The starting design is a 71-residue minibinder against a transferase from the legume family, Fabaceae. All structures and binding outcomes here are computed, with no measured affinities behind them.

Target: MPAGLVAGISQSLPKLKIEAVLSVRPWKVSEPRRVRQVLMSDTDTIVKTKGIHGCYQIVLYYEFLNEKECDKFLAGWIVESLSSALVEHPLLSGRLKRKDSDEHETLLEIVSNDSGIRLYEVRFPMVLSEFLALRAEKEHLEAELVFWKDIDEHNPQFSPLFYVQVTQFECGGYTIGISCSLLLADALVVKNFLKTWADIHYSMLLQREEIKTPIFHHPLFYEPPPADVINRTRCRRAHGIAFKVTTKDLNLNQEFWREVAMLCIEEAEQKLHKREWTEFSLFVKESCEVIKVEGHSKSGYCKKVLEQSLKNEISGGTWNDFGKCVMFHEGNKPVLVSRWIGSIVDDGIVVVVPSPEEKASAVITVSLP

Starting design: SREKLIEIIEEASELLDEYIKNGFDPELFDRLLDVADQVGDLSLEEQKEASKRIEELFKERGLEARIRVPE

Structure prediction before any mutation:
């Protein structure tokens, strides 16, 4: 099949141009430093390597409102507002660290050390409406609007956990693309960050006369690099299916979450007609300070009957309504919002987020390859 | 520590030279940023010093960089 050599190379999309690559740090020192423990299975080496690779990705699409000062504000003030938003979300600017007192156990943690997030300012030499038409047929083309470099398994302290790509299209359209490690975020965390950022940005625009020089921006390259960014990780993409689970069981330990995860997987297999996968990674966000990551094989799990109090609800509406209020300018709502889970590992991914307010309830997101 | 500061500056200098030699390769630039971000692990005084040293490395090569140290 000679088509694989010829048809696969960028025939329908022009090459994007990287205008700037920036590290954006919170403008204020993060004190006290926050730590999130990442607890990985000690009995499965595969879990340690696979559990750090997933990311949550989102693209917000905006039409241009044709205000000439917006270009200057977008290029300069979006970085300033981003730096301010990071003060309120210090773990996003953090890094993974190995905390290992001997070689028999490896503990990872995320430390809010103000290392920053990575920002790409990009120009796409096409009109946004043309991209949207192509996207409607080939959703995977949205990978061009996010940036993700997979975490370095051997030196994870070098890897940013959060990336932002701002893409300007011809005729004023633009997108905000987010990539965030699953070790940091679920959809709610990213939603709250985006809302904070946009609100700060809008507030800064209202107070133009009080904002001095936007000098936080630092372009670290002399010439535009080639459009194809070699360091971009190509991820497999799947939309998650969200389940709301409630139970009368008062013992919500790890074994309970494993059992509930399997039930949600079976439901997702049925809805997605996907049964060819063999392994999955389970992420359980136990608290703001602890996330547990386990690798599992599909085979060998015994299905247990759960009590009638367990409810399987699909929360598609909450995912679909995400981003309506994320306005960087007054009245400029996103015209489209896309969300997915990306990974280089061809496994299932299950993310459990227990409710902090409602004991015995959780949202469980399942993504099948 | 002082030793970590020196390591960061030396590695950044080498990557910057390779970046230029290889036609401003974006992969090398990303690796340079990954190394430079390690200044977050230094004391605030060392961060100020490292940031100035890195900015000087760029300037010596006809390039510009600006690094903001948190307050």
């Amino acid at each position: 099949m000679p088509a694989g050599l010829v048809a696969g190379i960028s025939q329908s999309l022009p090459k994007l141009k990287i205008e700037a690559v920036l590290s954006v740090r919170p403008w204020k020192v993060s004190e006290p430093r926050r730590v999130r423990q990442v607890l990985m299975s000690d009995t499965d080496t595969i879990v340690k390597t696979k559990g750090i690779h997933g990311c949550y990705q989102i693209v917000l699409y905006y039409e241009f409102l044709n205000e000439k000062e917006c270009d200057k504000f977008l290029a300069g003030w979006i970085v300033e507002s981003l730096s301010s938003a990071l003060v309120e979300h210090p773990l996003l600017s953090g890094r993974l660290k190995r905390k290992d007192s001997d070689e028999h156990e490896t503990l990872l943690e995320i430390v809010s050390n103000d290392s920053g997030i990575r920002l790409y300012e990009v120009r796409f030499p096409m009109v946004l409406s043309e991209f949207l038409a192509l996207r409607a047929e080939k959703e995977h083309l949205e990978a061009e609007l996010v940036f993700w470099k997979d975490i370095d398994e051997h030196n994870p302290q070098f890897s940013p956990l959060f990336y932002v790509q701002v893409t300007q299209f011809e005729c004023g359209g633009y997108t905000i693309g987010i990539s965030c490690s699953l070790l940091l975020a679920d959809a709610l965390v990213v939603k709250n960050f985006l809302k904070t950022w946009a609100d700060i940005h809008y507030s800064m625009l209202l107070q133009r006369e009080e904002i001095k020089t936007p000098i936080f921006h630092h372009p670290l390259f002399y010439e535009p690099p080639p459009a194809d960014v070699i360091n971009r990780t190509r991820c497999r993409r799947a939309h998650g299916i969200a389940f709301k689970v409630t139970t009368k069981d008062l013992n919500l330990n790890q074994e309970f979450w494993r059992e509930v995860a399997m039930l949600c997987i079976e439901e997702a297999e049925q809805k997605l007609h996907k049964r060819e996968w063999t392994e999955f990674s389970l992420f359980v966000k136990e608290s703001c300070e602890v996330i547990k990551v386990e690798g599992h094989s599909k085979s060998g799990y015994c299905k247990k009957v759960l009590e009638q109090s367990l409810k399987n609800e699909i929360s598609g509406g909450t995912w679909n309504d995400f981003g309506k209020c994320v306005m960087f300018h007054e009245g400029n709502k996103p015209v489209l919002v896309s969300r997915w889970i990306g990974s280089i590992v061809d496994d299932g991914i299950v993310v459990v987020v227990p409710s902090p307010e409602e004991k015995a309830s959780a949202v469980i997101t399942v993504s099948l390859p | 520590s002082r030793e970590k500061l020196i390591e960061i500056i030396e590695e950044a200098s080498e990557l910057l030279d390779e970046y230029i030699k290889n036609g401003f390769d974006p992969e090398l630039f990303d690796r340079l940023l990954d190394v430079a971000d390690q200044v977050g692990d230094l004391s605030l005084e060392e961060q100020k010093e490292a940031s100035k040293r890195i900015e000087e490395l760029f300037k010596e090569r006809g390039l510009e960089a600006r690094i903001r140290v948190p307050e």

The binder lays its second helix across a group of target strands. Its D30, D34, D37 and D41 face a basic patch made of the target's R95, K97, R118 and K149, while its F29 and L33 rest on target V21. The binder's tail runs along a target loop, where E71 pairs backbone to backbone with target W27 and V29. Each mutant is compared with the baseline, the best design up to that point.

## Mutant 1: E64T

Binder E64 sits in a loop and has no lasting contact with the target. The swap is predicted to leave binding about the same, and it is not kept. The threonine reaches target F221, apparently to little benefit.

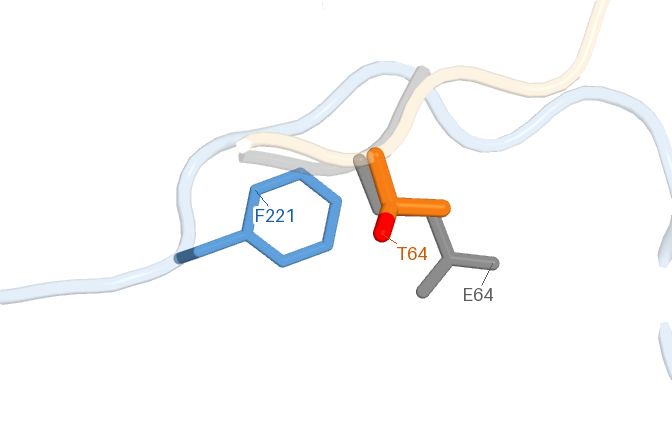
E64T beside target F221, with the old side chain gray, the new one orange and target residues blue. These views use one predicted model apiece and draw its polar contacts as dashes; some don't hold up in repeat predictions, and the text doesn't count them.

## Mutant 2: P26M+D37Y+R68L+P70Q

On helix 2, P26 touches target P225, and D37 bonds to target S23, R95, S115 and R118. In the tail, R68 meets target W27 and E80, and P70 meets target V29. The predicted effect is strongly negative, with no reliable bound arrangement. Losing D37's salt bridges is a plausible cause, though this mutant cannot separate the swaps.

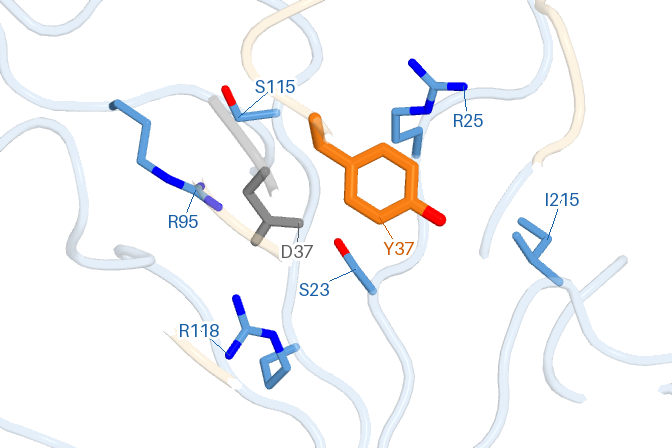
D37Y among target S23, R95, S115 and R118.

## Mutant 3: L33K+A36T

Both positions are on helix 2, where L33 lies against target V21 and R118 and A36 has no steady partner. The pair is predicted to impair binding severely, and the binder has no dependable placement. Lysine would bring positive charge to a nonpolar contact beside an arginine, which may explain the result, although A36T could contribute.

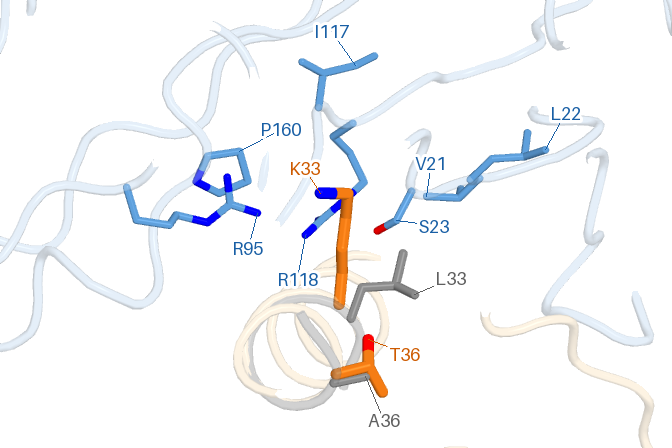
L33K+A36T overlaid on the baseline pose, near target V21, L22 and R118.

## Mutant 4: E71Q

The binder's last residue hydrogen-bonds through its backbone to target W27 and V29. With glutamine there, the design is predicted to bind more tightly and becomes the baseline. The same backbone bonds remain, so the contacts do not explain the gain. Removing a negative charge at the chain end may help.

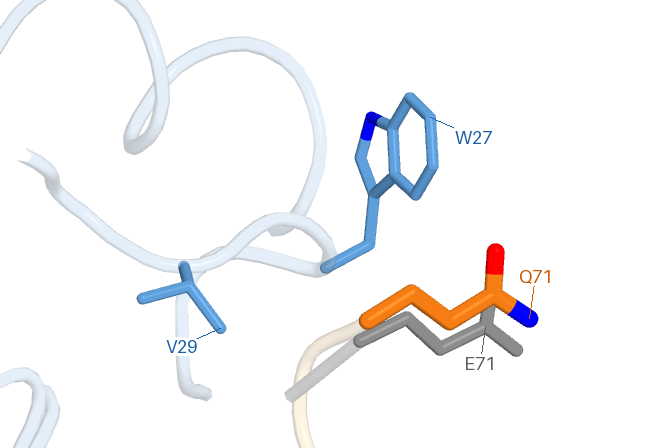
E71Q with target W27 and V29.

## Mutant 5: G40Q

G40, on helix 2, makes a backbone hydrogen bond to target R33 in the starting design. This single swap is predicted to weaken binding greatly, leaving no credible docked structure. Glycine probably lets the helix approach the target more closely than a glutamine side chain allows.

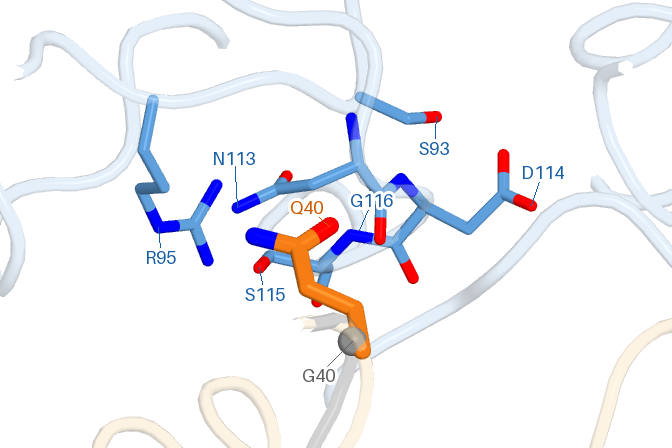
G40Q overlaid on the baseline pose, near target R95, N113, D114 and S115.

## Mutant 6: D37Y

Binder D37 forms salt bridges with target R95 and R118 and hydrogen bonds with target S23 and S115. Changed on its own, it has a strongly negative predicted effect, and the complex cannot be modelled with confidence. A small carboxylate seems well matched to this polar site between arginines, whereas tyrosine is bulky and uncharged. This swap alone could account for mutant 2.

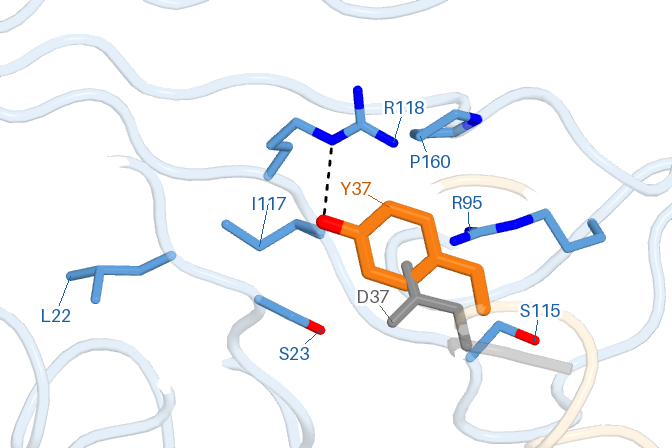
D37Y with target S23, R95, S115 and R118 around it.

## Mutant 7: F24Y+D34F+V35R+P70I

Loop residue F24 grazes target Y222, and tail residue P70 rests on target K28 and V29. On helix 2, D34 pairs with target R118 and K149, and both D34 and V35 touch target F158. The mutant is predicted to bind far more weakly, with no trustworthy pose. Removing an acid and adding an arginine near a basic patch is likely unfavorable, but no swap is isolated.

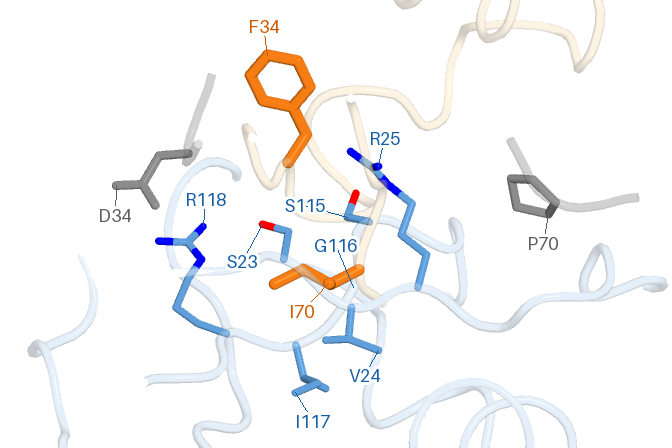
P70I and D34F overlaid on the baseline pose, with target S23, R25, S115 and R118.

## Mutant 8: D30M+V39I+L44A+R66M

Binder D30 bonds to target R118, Y120 and K149, and V39 brushes target R25. L44, on helix 3, touches target V29, while loop residue R66 skims target T213 to I215. Together the swaps are predicted to impair binding greatly.

The binder shifts. M30 keeps none of the polar bonds and leans on target V21, I39 still brushes target R25, and A44 nearly loses target V29. M66 gains a backbone pairing with target H217 and contact with target H218 and P219, but binder Q71 loses its backbone bonds. The new contacts seem a poor trade for those given up.

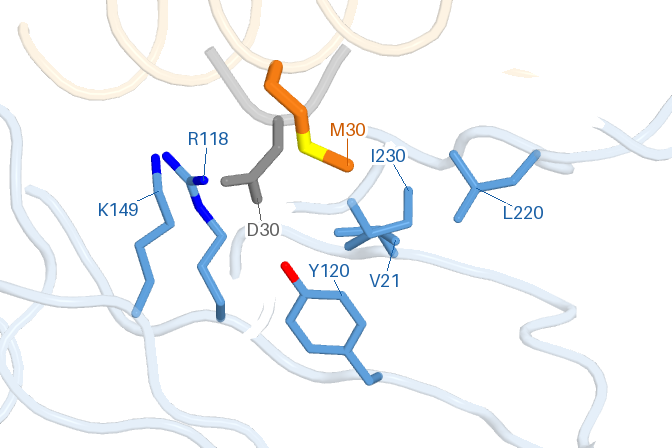
D30M near target V21, R118, Y120 and K149.

## Mutant 9: D34Y+D41S+R66K+Q71L

Binder D34 pairs with target R118 and K149, and D41 bonds to target K97 and N113. R66 lightly touches target T213 to I215, and Q71 holds the backbone of target W27 and V29. Predicted binding falls sharply, and no clear pose emerges. As in mutant 7, an aromatic ring replaces D34, which makes that swap a suspect without proving it responsible.

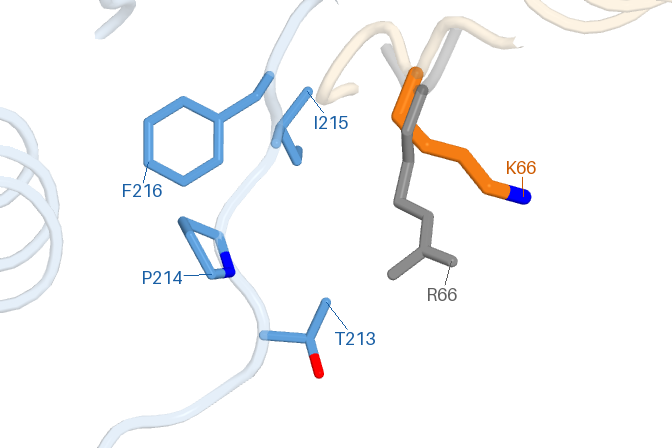
R66K overlaid on the baseline pose, beside target T213, P214, I215 and F216.

## Mutant 10: F29I+Q71E

F29, on helix 2, lies against target V21, and Q71 pairs with the backbone of target W27 and V29. The predicted effect is negative. I29 has no steady partner, and E71 stays with target W27 but loses its bond to target V29, although binder P26 picks up target P225. Undoing the favorable swap of mutant 4 probably costs something, and the smaller side chain at binder position 29 may add to it.

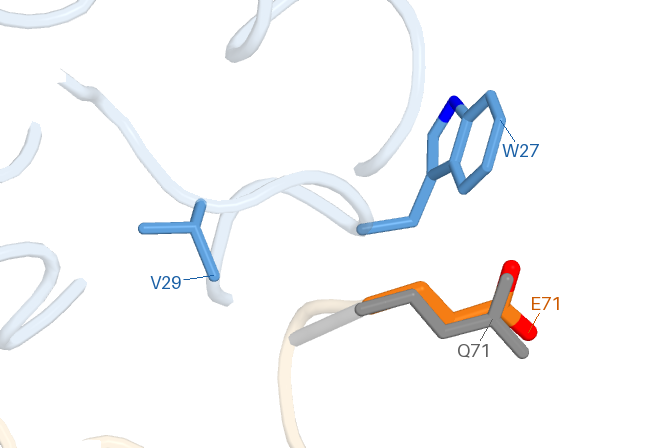
Q71E beside target W27 and V29.

## Mutant 11: D30S+L33N+V35I+R66F

On helix 2, D30 bonds to target R118, Y120 and K149, L33 covers target V21, L22 and R118, and V35 touches target F158. Loop residue R66 grazes target T213 to I215. This combination is predicted to bind much more weakly, and its position on the target is unresolved. As in mutant 3, a polar residue replaces L33, hinting that the site needs a hydrophobic side chain, though other swaps are present both times.

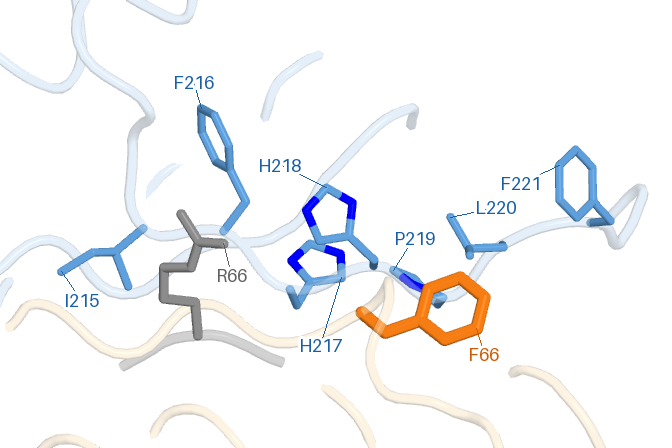
R66F overlaid on the baseline pose, along target I215 to F221.

## Mutant 12: G23N+D41N

Loop residue G23 brushes target Y222. D41, at the end of helix 2, makes a salt bridge with target K97 and a hydrogen bond with target N113. The pair is predicted to improve binding, and both swaps enter the baseline.

N23 has no steady contact, and N41 keeps only the bond to target N113, so that salt bridge appears dispensable. Elsewhere, binder P26 gains target V229, E27 bonds to the backbone of target N231, and D30 settles against target Y120. Closer seating of the helix may explain the gain, but neither swap can claim it alone.

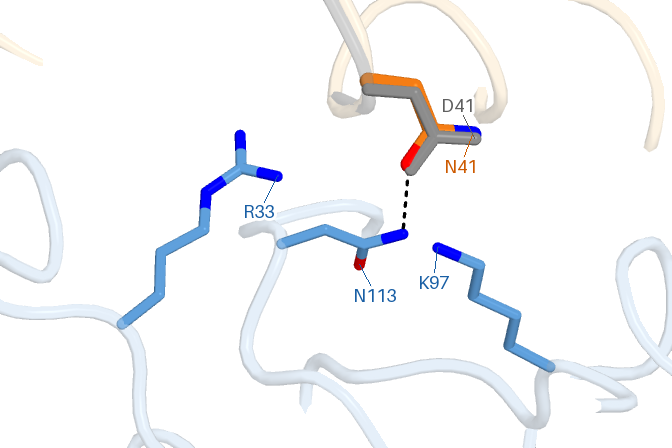
D41N with target R33, K97 and N113.

## Mutant 13: F24G+P26L+V39I+N41F

Loop residue F24 now has no steady partner. On helix 2, P26 touches target P225, V229 and I230, V39 brushes target R25, and N41 bonds to target N113. The predicted effect is positive, and all four swaps are carried forward.

L26 reaches target I18 and I230, I39 sits more firmly on target R25, and F41 lies against target R95, K97 and Q157. G24 only skims target F221, and binder E27 loses some contact with target N231. Larger nonpolar groups at both ends of the helix probably bury more surface, since even arginine and lysine offer hydrocarbon stems for a ring to rest on. Their separate contributions are unknown.

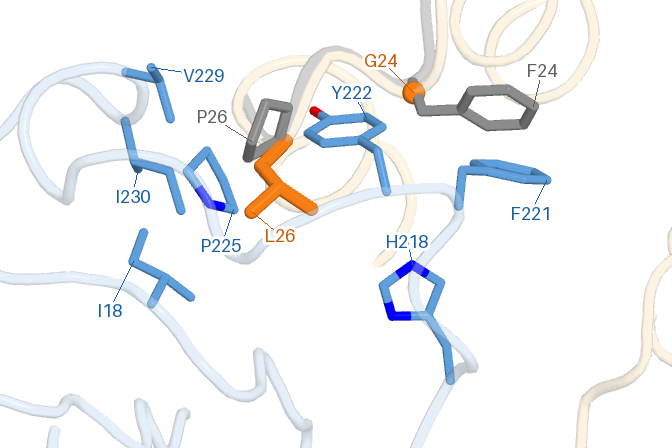
P26L and F24G near target I18, F221, P225, V229 and I230.

## Mutant 14: N23Y+L26N+D30M+D37G

Binder N23 grazes target Y222, and L26 touches target I18 and I230. D30 and D37 both pair with target R118, and also with target K149 and R95, respectively. These swaps are predicted to impair binding.

The pose moves, leaving Y23 without a partner and N26 only loosely against the target. M30 rests on target Y120, and G37 keeps just a backbone bond to target S115. The lost salt bridges and leucine contacts likely outweigh gains elsewhere, such as binder G40's bond to target R33. Unlike tyrosine, glycine at position 37 is compatible with a modelled pose, perhaps because it adds no bulk.

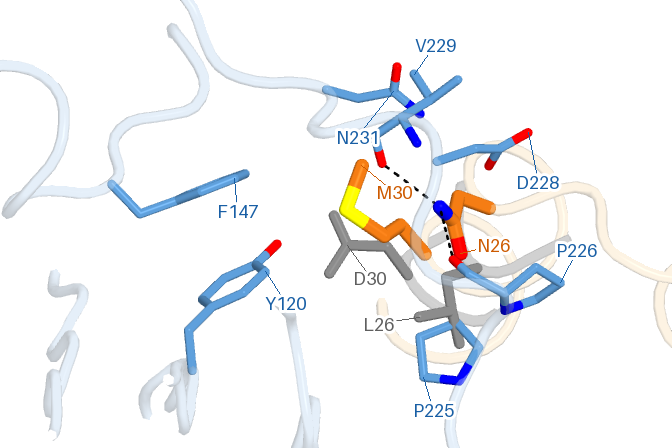
D30M and L26N with target Y120, P225, P226, V229 and N231.

## Mutant 15: F29P+R68I

Binder F29 now rests on target H218, while R68 touches target W27 and hydrogen-bonds to target R25 and S83. The mutant is predicted to bind more weakly. P29 meets target F221 instead. I68 keeps the backbone bond to target R25 and touches target F216, but loses target W27 and S83. Proline may also distort helix 2, consistent with binder E27 and D30 losing hydrogen bonds, though either swap could be responsible.

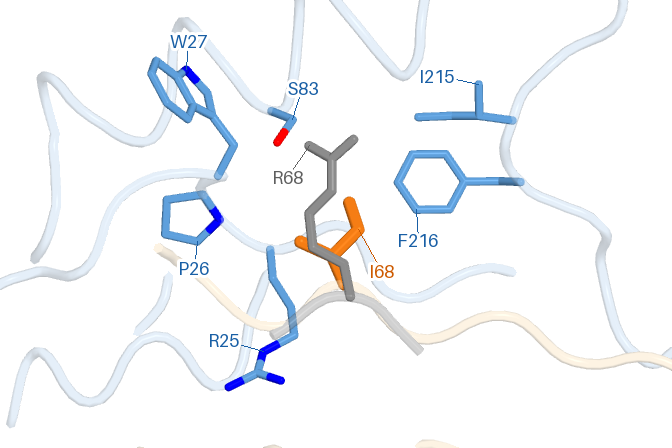
R68I among target R25, W27, S83 and F216.

## Mutant 16: D30S+L63F

Binder D30 bonds to target R118, Y120 and K149, and loop residue L63 touches target F221. Predicted binding is essentially unchanged, so the baseline stands.

S30 gives up the salt bridges but still hydrogen-bonds to target R118, and F63 meets target P219. Binder L26 gains target H218, and binder F29 and F58 gain target F216, which may compensate. Position 30 can therefore do without its charge in this setting, suggesting that D30S was not the sole problem in mutant 11.

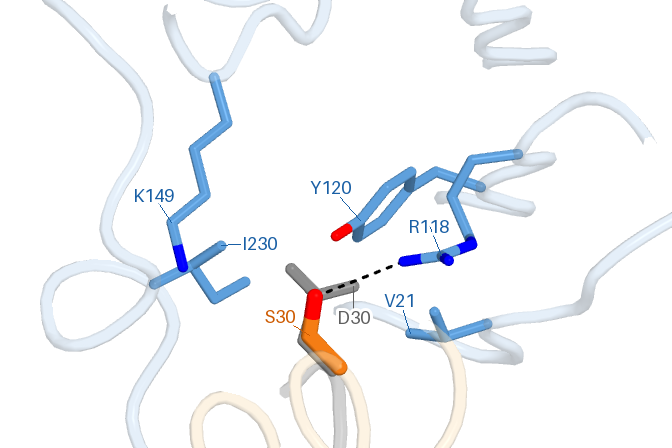
D30S with target V21, R118, Y120 and K149.

## Mutant 17: N23V+P70N

Binder N23 skims target Y222, and P70 nestles among target R25, K28, V29 and D114. The predicted effect is negative. V23 reaches target F221, and N70 bonds to the backbone of target P26 and W27. However, binder Q71 loses its pairing with target W27, and binder D30 loses close contact with target Y120 and I230. Proline's rigidity may help align the tail, although N23V could share the blame.

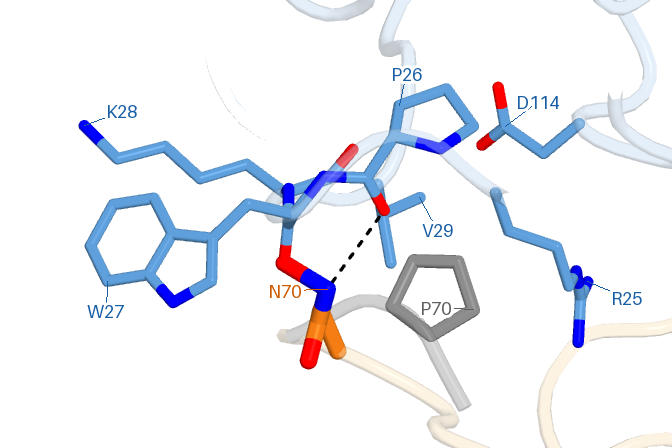
P70N along target R25 to V29, with target D114.

## What this target wants

The best design is mutant 13, which differs from the start by G23N+F24G+P26L+V39I+D41F+E71Q. It is predicted to bind far more tightly than the starting design, with a confidently modelled interface.

Final design: SREKLIEIIEEASELLDEYIKNNGDLELFDRLLDVADQIGFLSLEEQKEASKRIEELFKERGLEARIRVPQ

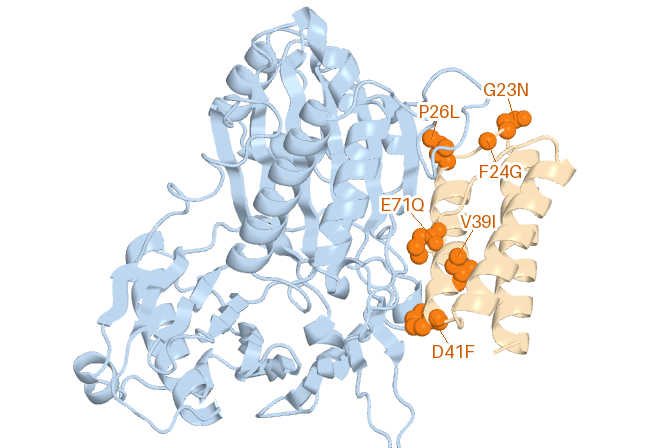
The final complex, with the target pale blue, the binder pale orange and side chains that differ from the start as orange spheres.

The predictions favor a helix with an acidic middle and nonpolar ends. Binder D37, between target R95 and R118, and the tiny G40 have the clearest support, since a larger residue at either position alone is very damaging in the models. D34 against target R118 and L33 over target V21 and L22 also look worth keeping, though they were only changed in combinations. Position 30 seems to need a hydrogen-bonding partner for target R118, with aspartate retained and serine tolerated alongside L63F.

Around that core, the predictions favor L26 against target I18 and I230, I39 against target R25, and F41 across target R95, K97 and Q157, all introduced as a group. They also favor keeping the aromatic F29 and a tail with R68, P70 and a neutral Q71 paired to the backbone of target W27 and V29. The changes to avoid are bulk at binder positions 37 and 40 and, less certainly, polar residues at 33, aromatics at 34, methionine at 30, and anything that pulls the tail off its backbone pairing.